User: How can a nanobody grip a surface that mixes exposed backbone, greasy side chains and charges of both signs, when every polar group it buries needs a partner to replace water? The site is on a STAS/SEC14 domain-containing protein from an Anaerolineales bacterium.

Target: MKWELIHNTIDKILVVKTEGVLDLPSADRMRAEGWKVLKEHKYLRCLLDHSKADGISLSTLEIYDLPKRYKELNIPYNFRMAVVVPNTMQEDMAFFETVCRNNGYSVSVFFDHESALSWLKS

Starting nanobody: QVQLVESGGGLVQAGGSLRLSCAASGITVGFYNMAWYRQDPGKQRALVARITKRGRTGYDDSVKGRFTISRDNAKNTVHLQMNSLKPEDTAVYYCNAIRGSGAEDYWGQGTQVTVSS

A model of the two together, with the target as the first chain:
Amino acid sequence: MKWELIHNTIDKILVVKTEGVLDLPSADRMRAEGWKVLKEHKYLRCLLDHSKADGISLSTLEIYDLPKRYKELNIPYNFRMAVVVPNTMQEDMAFFETVCRNNGYSVSVFFDHESALSWLKS
Amino acid sequence: QVQLVESGGGLVQAGGSLRLSCAASGITVGFYNMAWYRQDPGKQRALVARITKRGRTGYDDSVKGRFTISRDNAKNTVHLQMNSLKPEDTAVYYCNAIRGSGAEDYWGQGTQVTVSS
């Protein structure tokens, strides 16, 4: 998986655009890089844009365990992440949303960029 | 096929002005959220100015009052008027058009702006 970080400096949102197949080693690297940039710029909002991603190779157990990575980085509970997904990732990302929310993290899944941005700003 | 082509960059003295243009083909700019981003060497692209499809504008704090984004639907173009330029405005400037899921996310090739002291 490849990703690019783009700054929405107006709304103080880090946009992460992904391509390729999401796998756990790439997700761990992306999270570490993204969180470092979020802390550096004091942003508490992220838009994870999977609209050009090809799919997910994470297992159900790997997705279930993802909130542990957030705790390891000391990500605060007032951090918010909107995830924009293609149809092929909808089920896995809906599960991710549920798991994150059950662990107290503010994560929501969307099909379009404007709805995701609006939610992050509310 | 969609193409965004930036023009109007160049070398200018501090305090001067430039007008960047973004000519679009393959899309109608009025149906897209349009923006100008900048990129410094070794850094990520950062939003400078935006204009929504409804015409609402927004600016990064560092450019408010100096830069103006505008859209000309008849010419299918977007512009960035850059006044009172400072050396810190030196960067490559990119035009962006985005709509829908983010799958319609188009970028130009960029135009260099260099502000000398």

Advisor: Every structure and binding effect here is predicted by computation, with nothing measured in a laboratory. Numbering is sequential along each chain, without antibody conventions.

The binder's framework lies along target residues E4 to I10. CDR2 reaches the target's D11 and E114, while CDR3 meets K17, S51 and H113. Each mutant is compared with the incumbent, the best design so far.

User: What does G58Q do in the binder's CDR2?

Advisor: It comes out far behind in the prediction. G58 only grazes target I10, and with glutamine the binder has no reliable placement. There may be too little room for a side chain.

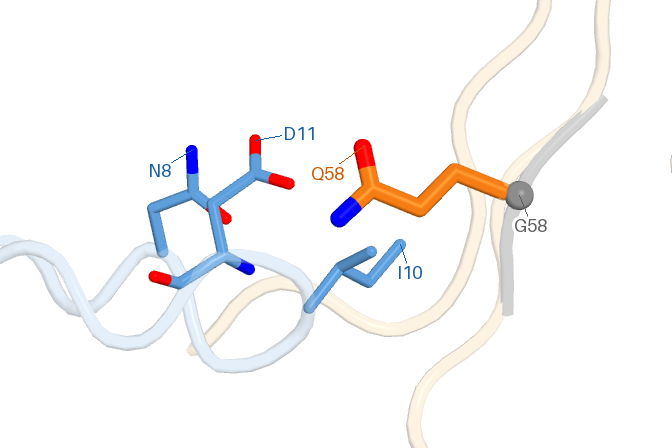
G58Q laid onto the earlier pose near target N8, I10 and D11, with old side chains gray, new ones orange and target residues blue in all close-ups. In every panel, a dashed line is a polar contact in that particular model; a bond that most other predictions lack is treated as absent in the text.

User: And D105E in CDR3?

Advisor: The prediction puts it far behind. D105 forms a salt bridge with target K17, close to the like-charged D49. Glutamate keeps the charge, yet the docking becomes uncertain, suggesting that the acid's reach matters.

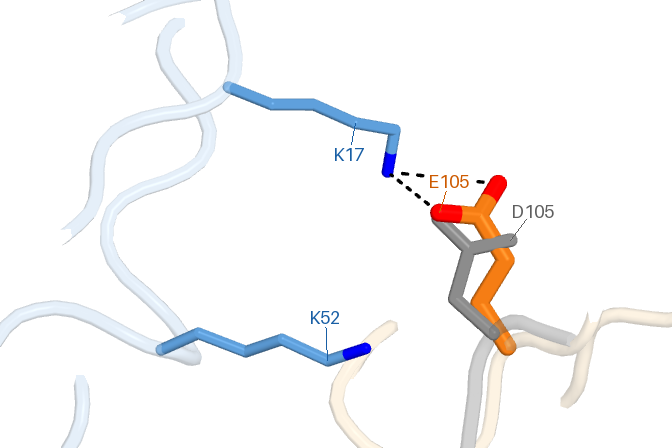
D105E with target K17 and K52.

User: What about A103G, also in CDR3?

Advisor: This mutant comes out behind. A103 brushes target S51 and K52, whereas glycine makes no lasting contact. Binder G100 gains a backbone hydrogen bond to E114, but G102 loses its bond to S51, perhaps because the loop loosens.

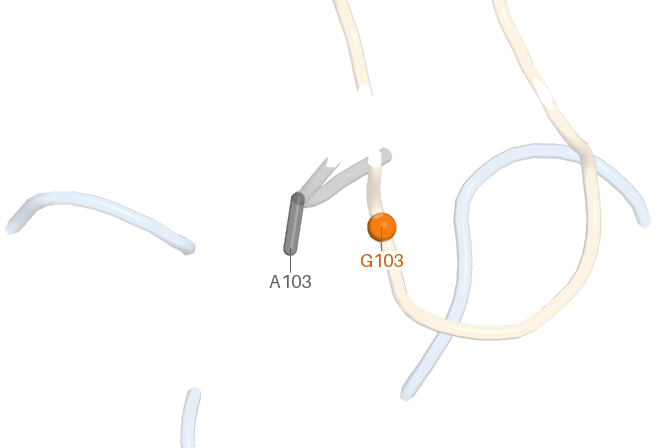
A103G, with the old binder laid onto the new pose and no target residue close enough to draw.

User: How does K53D fare in CDR2?

Advisor: It falls far behind in the prediction. K53 pairs with target E114, and aspartate leaves no trustworthy pose. Replacing an attractive charge with a repulsive one is a plausible cause.

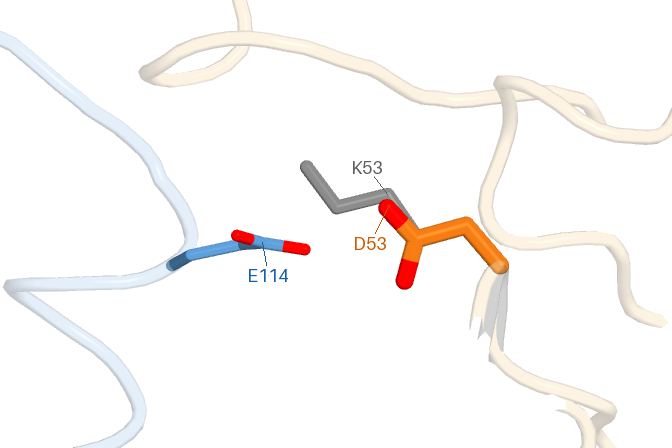
K53D laid onto the earlier pose, with target E114.

User: And I98V in CDR3?

Advisor: Valine comes out far behind. I98 rests against H113 on a target helix, while V98 keeps no consistent contact. One carbon shorter, it probably cannot reach the ring well.

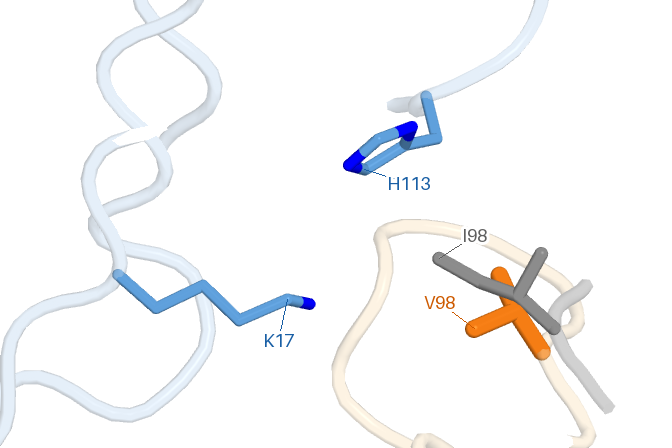
I98V with target K17 and H113.

User: What happens with A103R?

Advisor: It comes out ahead in the prediction and becomes the incumbent. Where alanine only skims the target, arginine lies against S51 and hydrogen-bonds to its backbone. A long side chain tipped with hydrogen-bond donors seems to suit this exposed target loop.

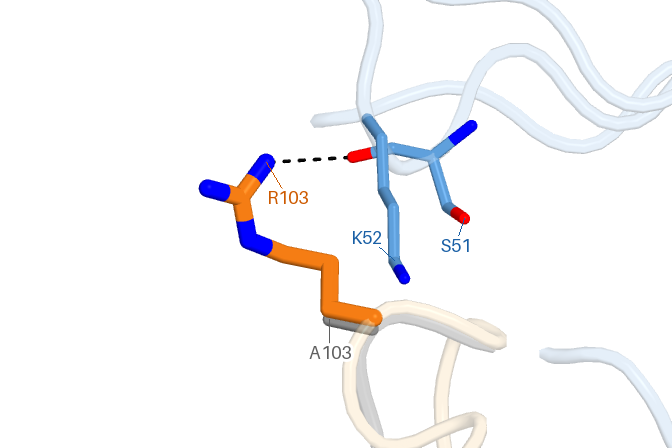
A103R with target S51 and K52.

User: What about G102H next door?

Advisor: It lands far behind the incumbent. Histidine leans on target S51 but gives up glycine's backbone hydrogen bond to it. Binder S101 also loses its bond to S51, K53 parts from target E114, and D105 sits near the like-charged D49. The added bulk appears to shift the binder.

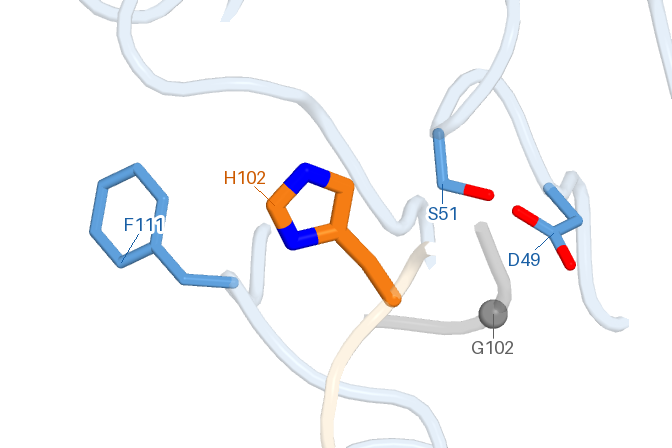
G102H with target D49, S51 and F111.

User: And G100Q in the same loop?

Advisor: The prediction places it behind. Q100 keeps glycine's backbone bond to target H113, adds one to E114 and nestles against that residue, while binder S101 also bonds to H113. However, S101 and R103 lose hydrogen bonds to S51, and the K53 salt bridge disappears. The gains at the helix apparently fail to repay those losses.

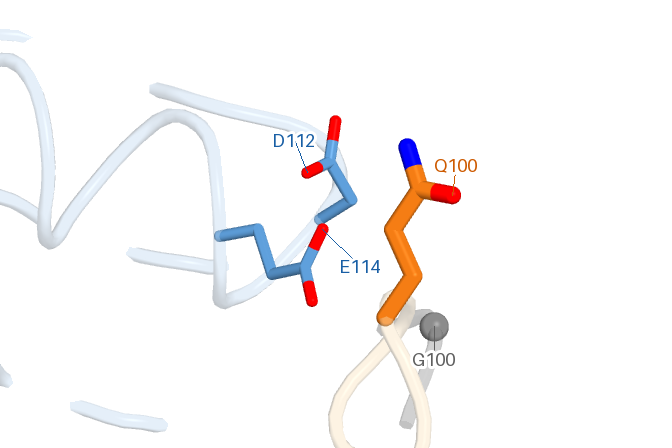
G100Q with target D112 and E114.

User: What does K53L do?

Advisor: Leucine comes out far behind, with no dependable pose. It cannot replace lysine's salt bridge to target E114. Since neutral and acidic replacements both fare badly, losing the positive charge may matter even without repulsion.

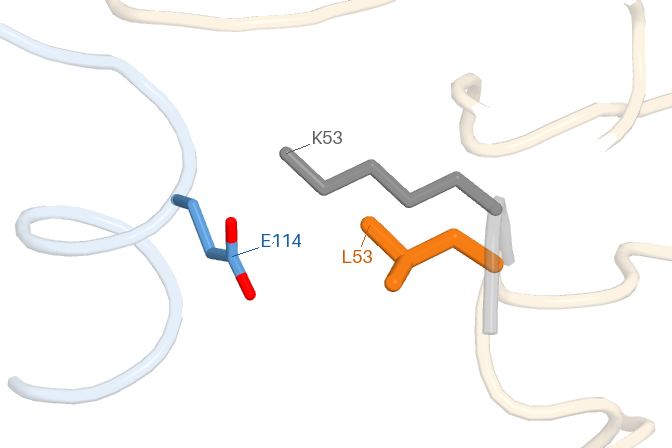
K53L with target E114.

User: How about I98L?

Advisor: This mutant comes out ahead in the prediction and takes over as incumbent, carrying A103R along. Leucine sits against target H113, as isoleucine does. Nearby, the backbones of binder G102 and R103 gain hydrogen bonds to D49 and S51 respectively, while S101 loses its bond to S51. Leucine branches farther from the backbone, which may preserve the reach valine lacks while letting the loop settle differently.

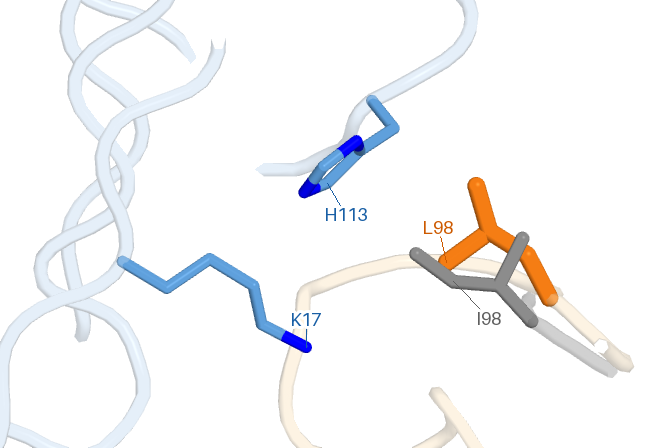
I98L with target K17 and H113.

User: And S101P in CDR3?

Advisor: It comes out far behind. Serine lightly touches target S51, V84, F111, D112 and H113, and with proline the binder finds no convincing position. Proline restricts the backbone and removes its amide hydrogen, either of which could disturb this loop.

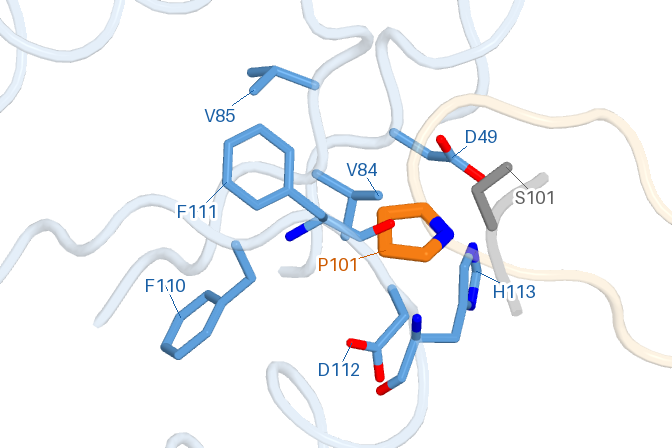
S101P laid onto the earlier pose, with target D49, V84, V85, F110, F111, D112 and H113.

User: What about S101H?

Advisor: Histidine also ends up far behind in the prediction. It still grazes target S51, F111 and D112, but binder G102 loses its hydrogen bond to D49 and R103 loses its bonds to S51. Taken with proline, this suggests the position needs a small, adaptable residue.

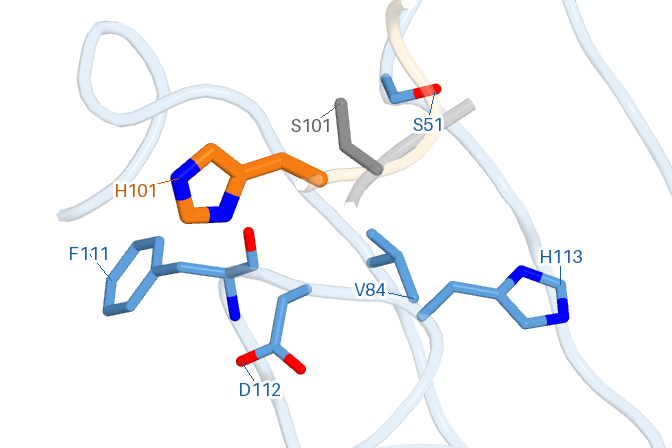
S101H with target S51, V84, F111, D112 and H113.

User: How does R50I fare in CDR2?

Advisor: The prediction leaves it far behind. R50 lies against target I10 and forms a salt bridge with D11, despite the positive K121 nearby. With isoleucine the docking is unresolved. Arginine's reach and pairing with D11 probably outweigh any repulsion.

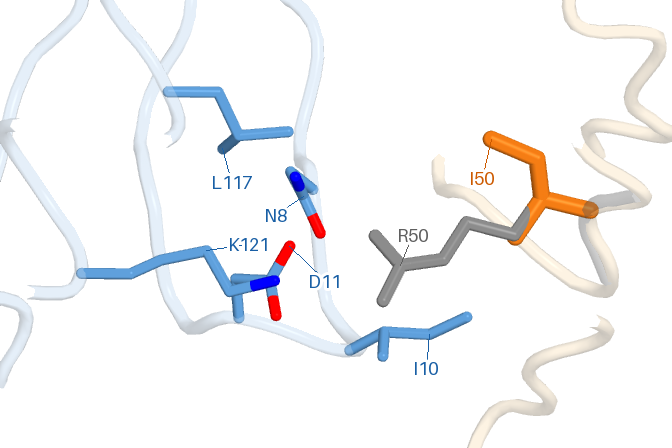
R50I laid onto the earlier pose, with target N8, I10, D11, L117 and K121.

User: And G102Y?

Advisor: Tyrosine comes out far behind. Glycine's backbone bonds to target D49 and S51, whereas Y102 holds no stable contact. Binder G100 and R103 also lose their backbone bonds to H113 and S51 respectively, as though the ring pushes the loop away.

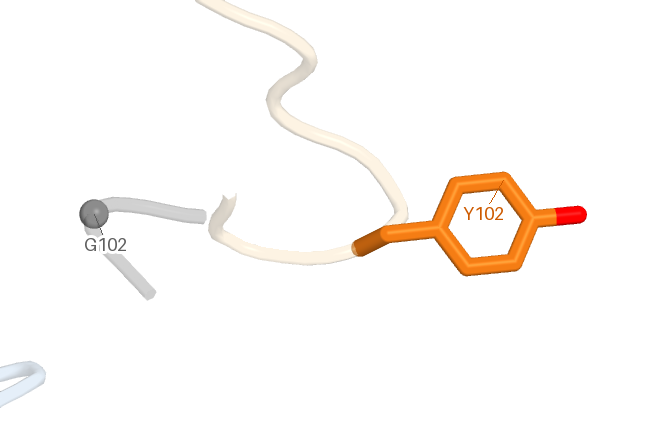
G102Y, with the old binder laid onto the new pose and no target residue close enough to draw.

User: What does Y59M do in CDR2?

Advisor: It comes out about level in the prediction, so the incumbent keeps Y59. Both side chains only skim target I10, which suggests that little depends on the aromatic ring.

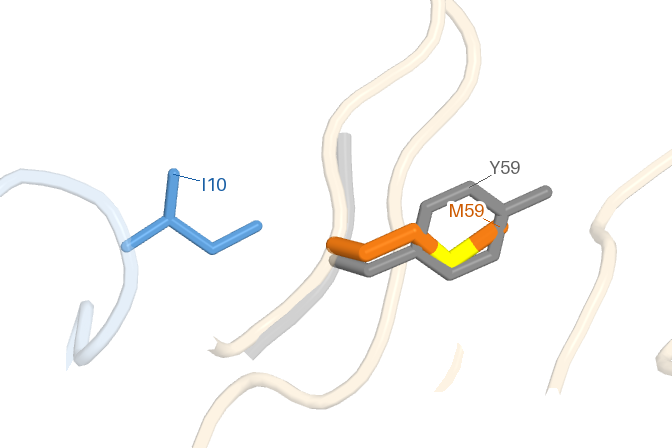
Y59M with target I10.

User: And G102H, now with L98 in place?

Advisor: Again it comes out far behind. Glycine's bonds to target D49 and S51 vanish, histidine makes no persistent contact, and binder R103 loses its backbone bond to S51. As with tyrosine, bulk seems to keep the loop's backbone from its partners.

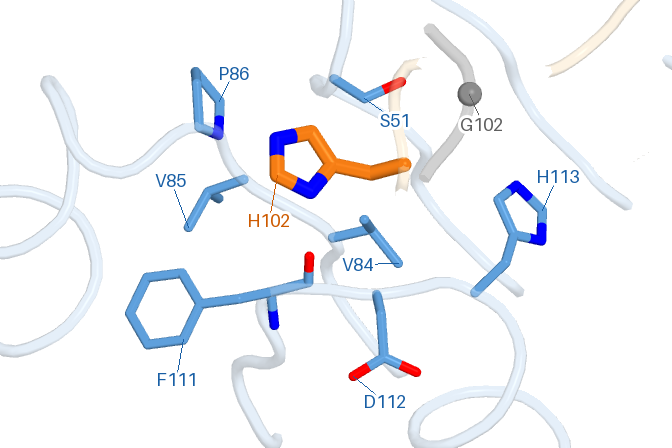
G102H with target S51, V84, V85, P86, F111, D112 and H113.

User: Which design is best overall?

Advisor: The I98L/A103R mutant, which comes out far ahead of the start in the prediction and has a confidently modelled interface.

Final nanobody: QVQLVESGGGLVQAGGSLRLSCAASGITVGFYNMAWYRQDPGKQRALVARITKRGRTGYDDSVKGRFTISRDNAKNTVHLQMNSLKPEDTAVYYCNALRGSGREDYWGQGTQVTVSS

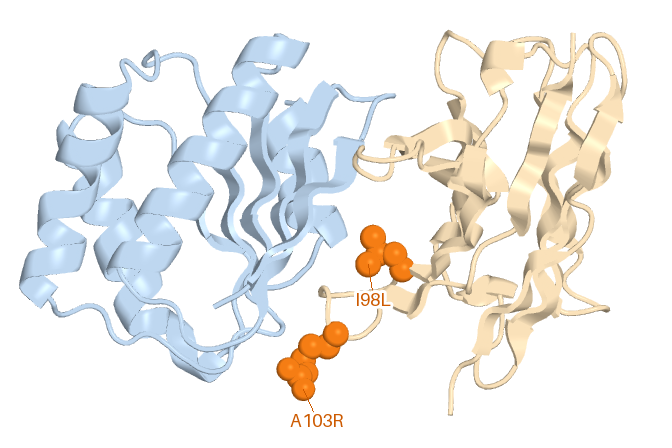
The whole final complex, with the target pale blue, the binder pale orange and side chains that differ from the start as orange spheres.

User: So what does this target want from a binder?

Advisor: The predictions favor a framework lying along the target's E4 to I10 stretch. Binder Y37 covers I6, Q44 meets L5 and H7, R45 pairs with E4, R45 and L47 bond to the backbone of H7, and D60 bonds to T9. These positions go unmutated, so their preferences are untested.

In CDR3, they favor leucine at 98 against target H113, arginine at 103 against S51, and the short acid D105 opposite K17. Glycines at 100 and 102, with serine between them, appear to let the backbone reach the target's H113, D49 and S51.

In CDR2, they favor arginine at 50 opposite target D11, glycine at 58 and lysine at 53, although that lysine's salt bridge to E114 is not evident in the final model. Position 59 tolerates methionine.

The changes to avoid, on these predictions, are removing those CDR2 charges, lengthening the acid at 105, shrinking 98 or 103, putting proline at 101, and adding bulk at 58 or from 100 to 102.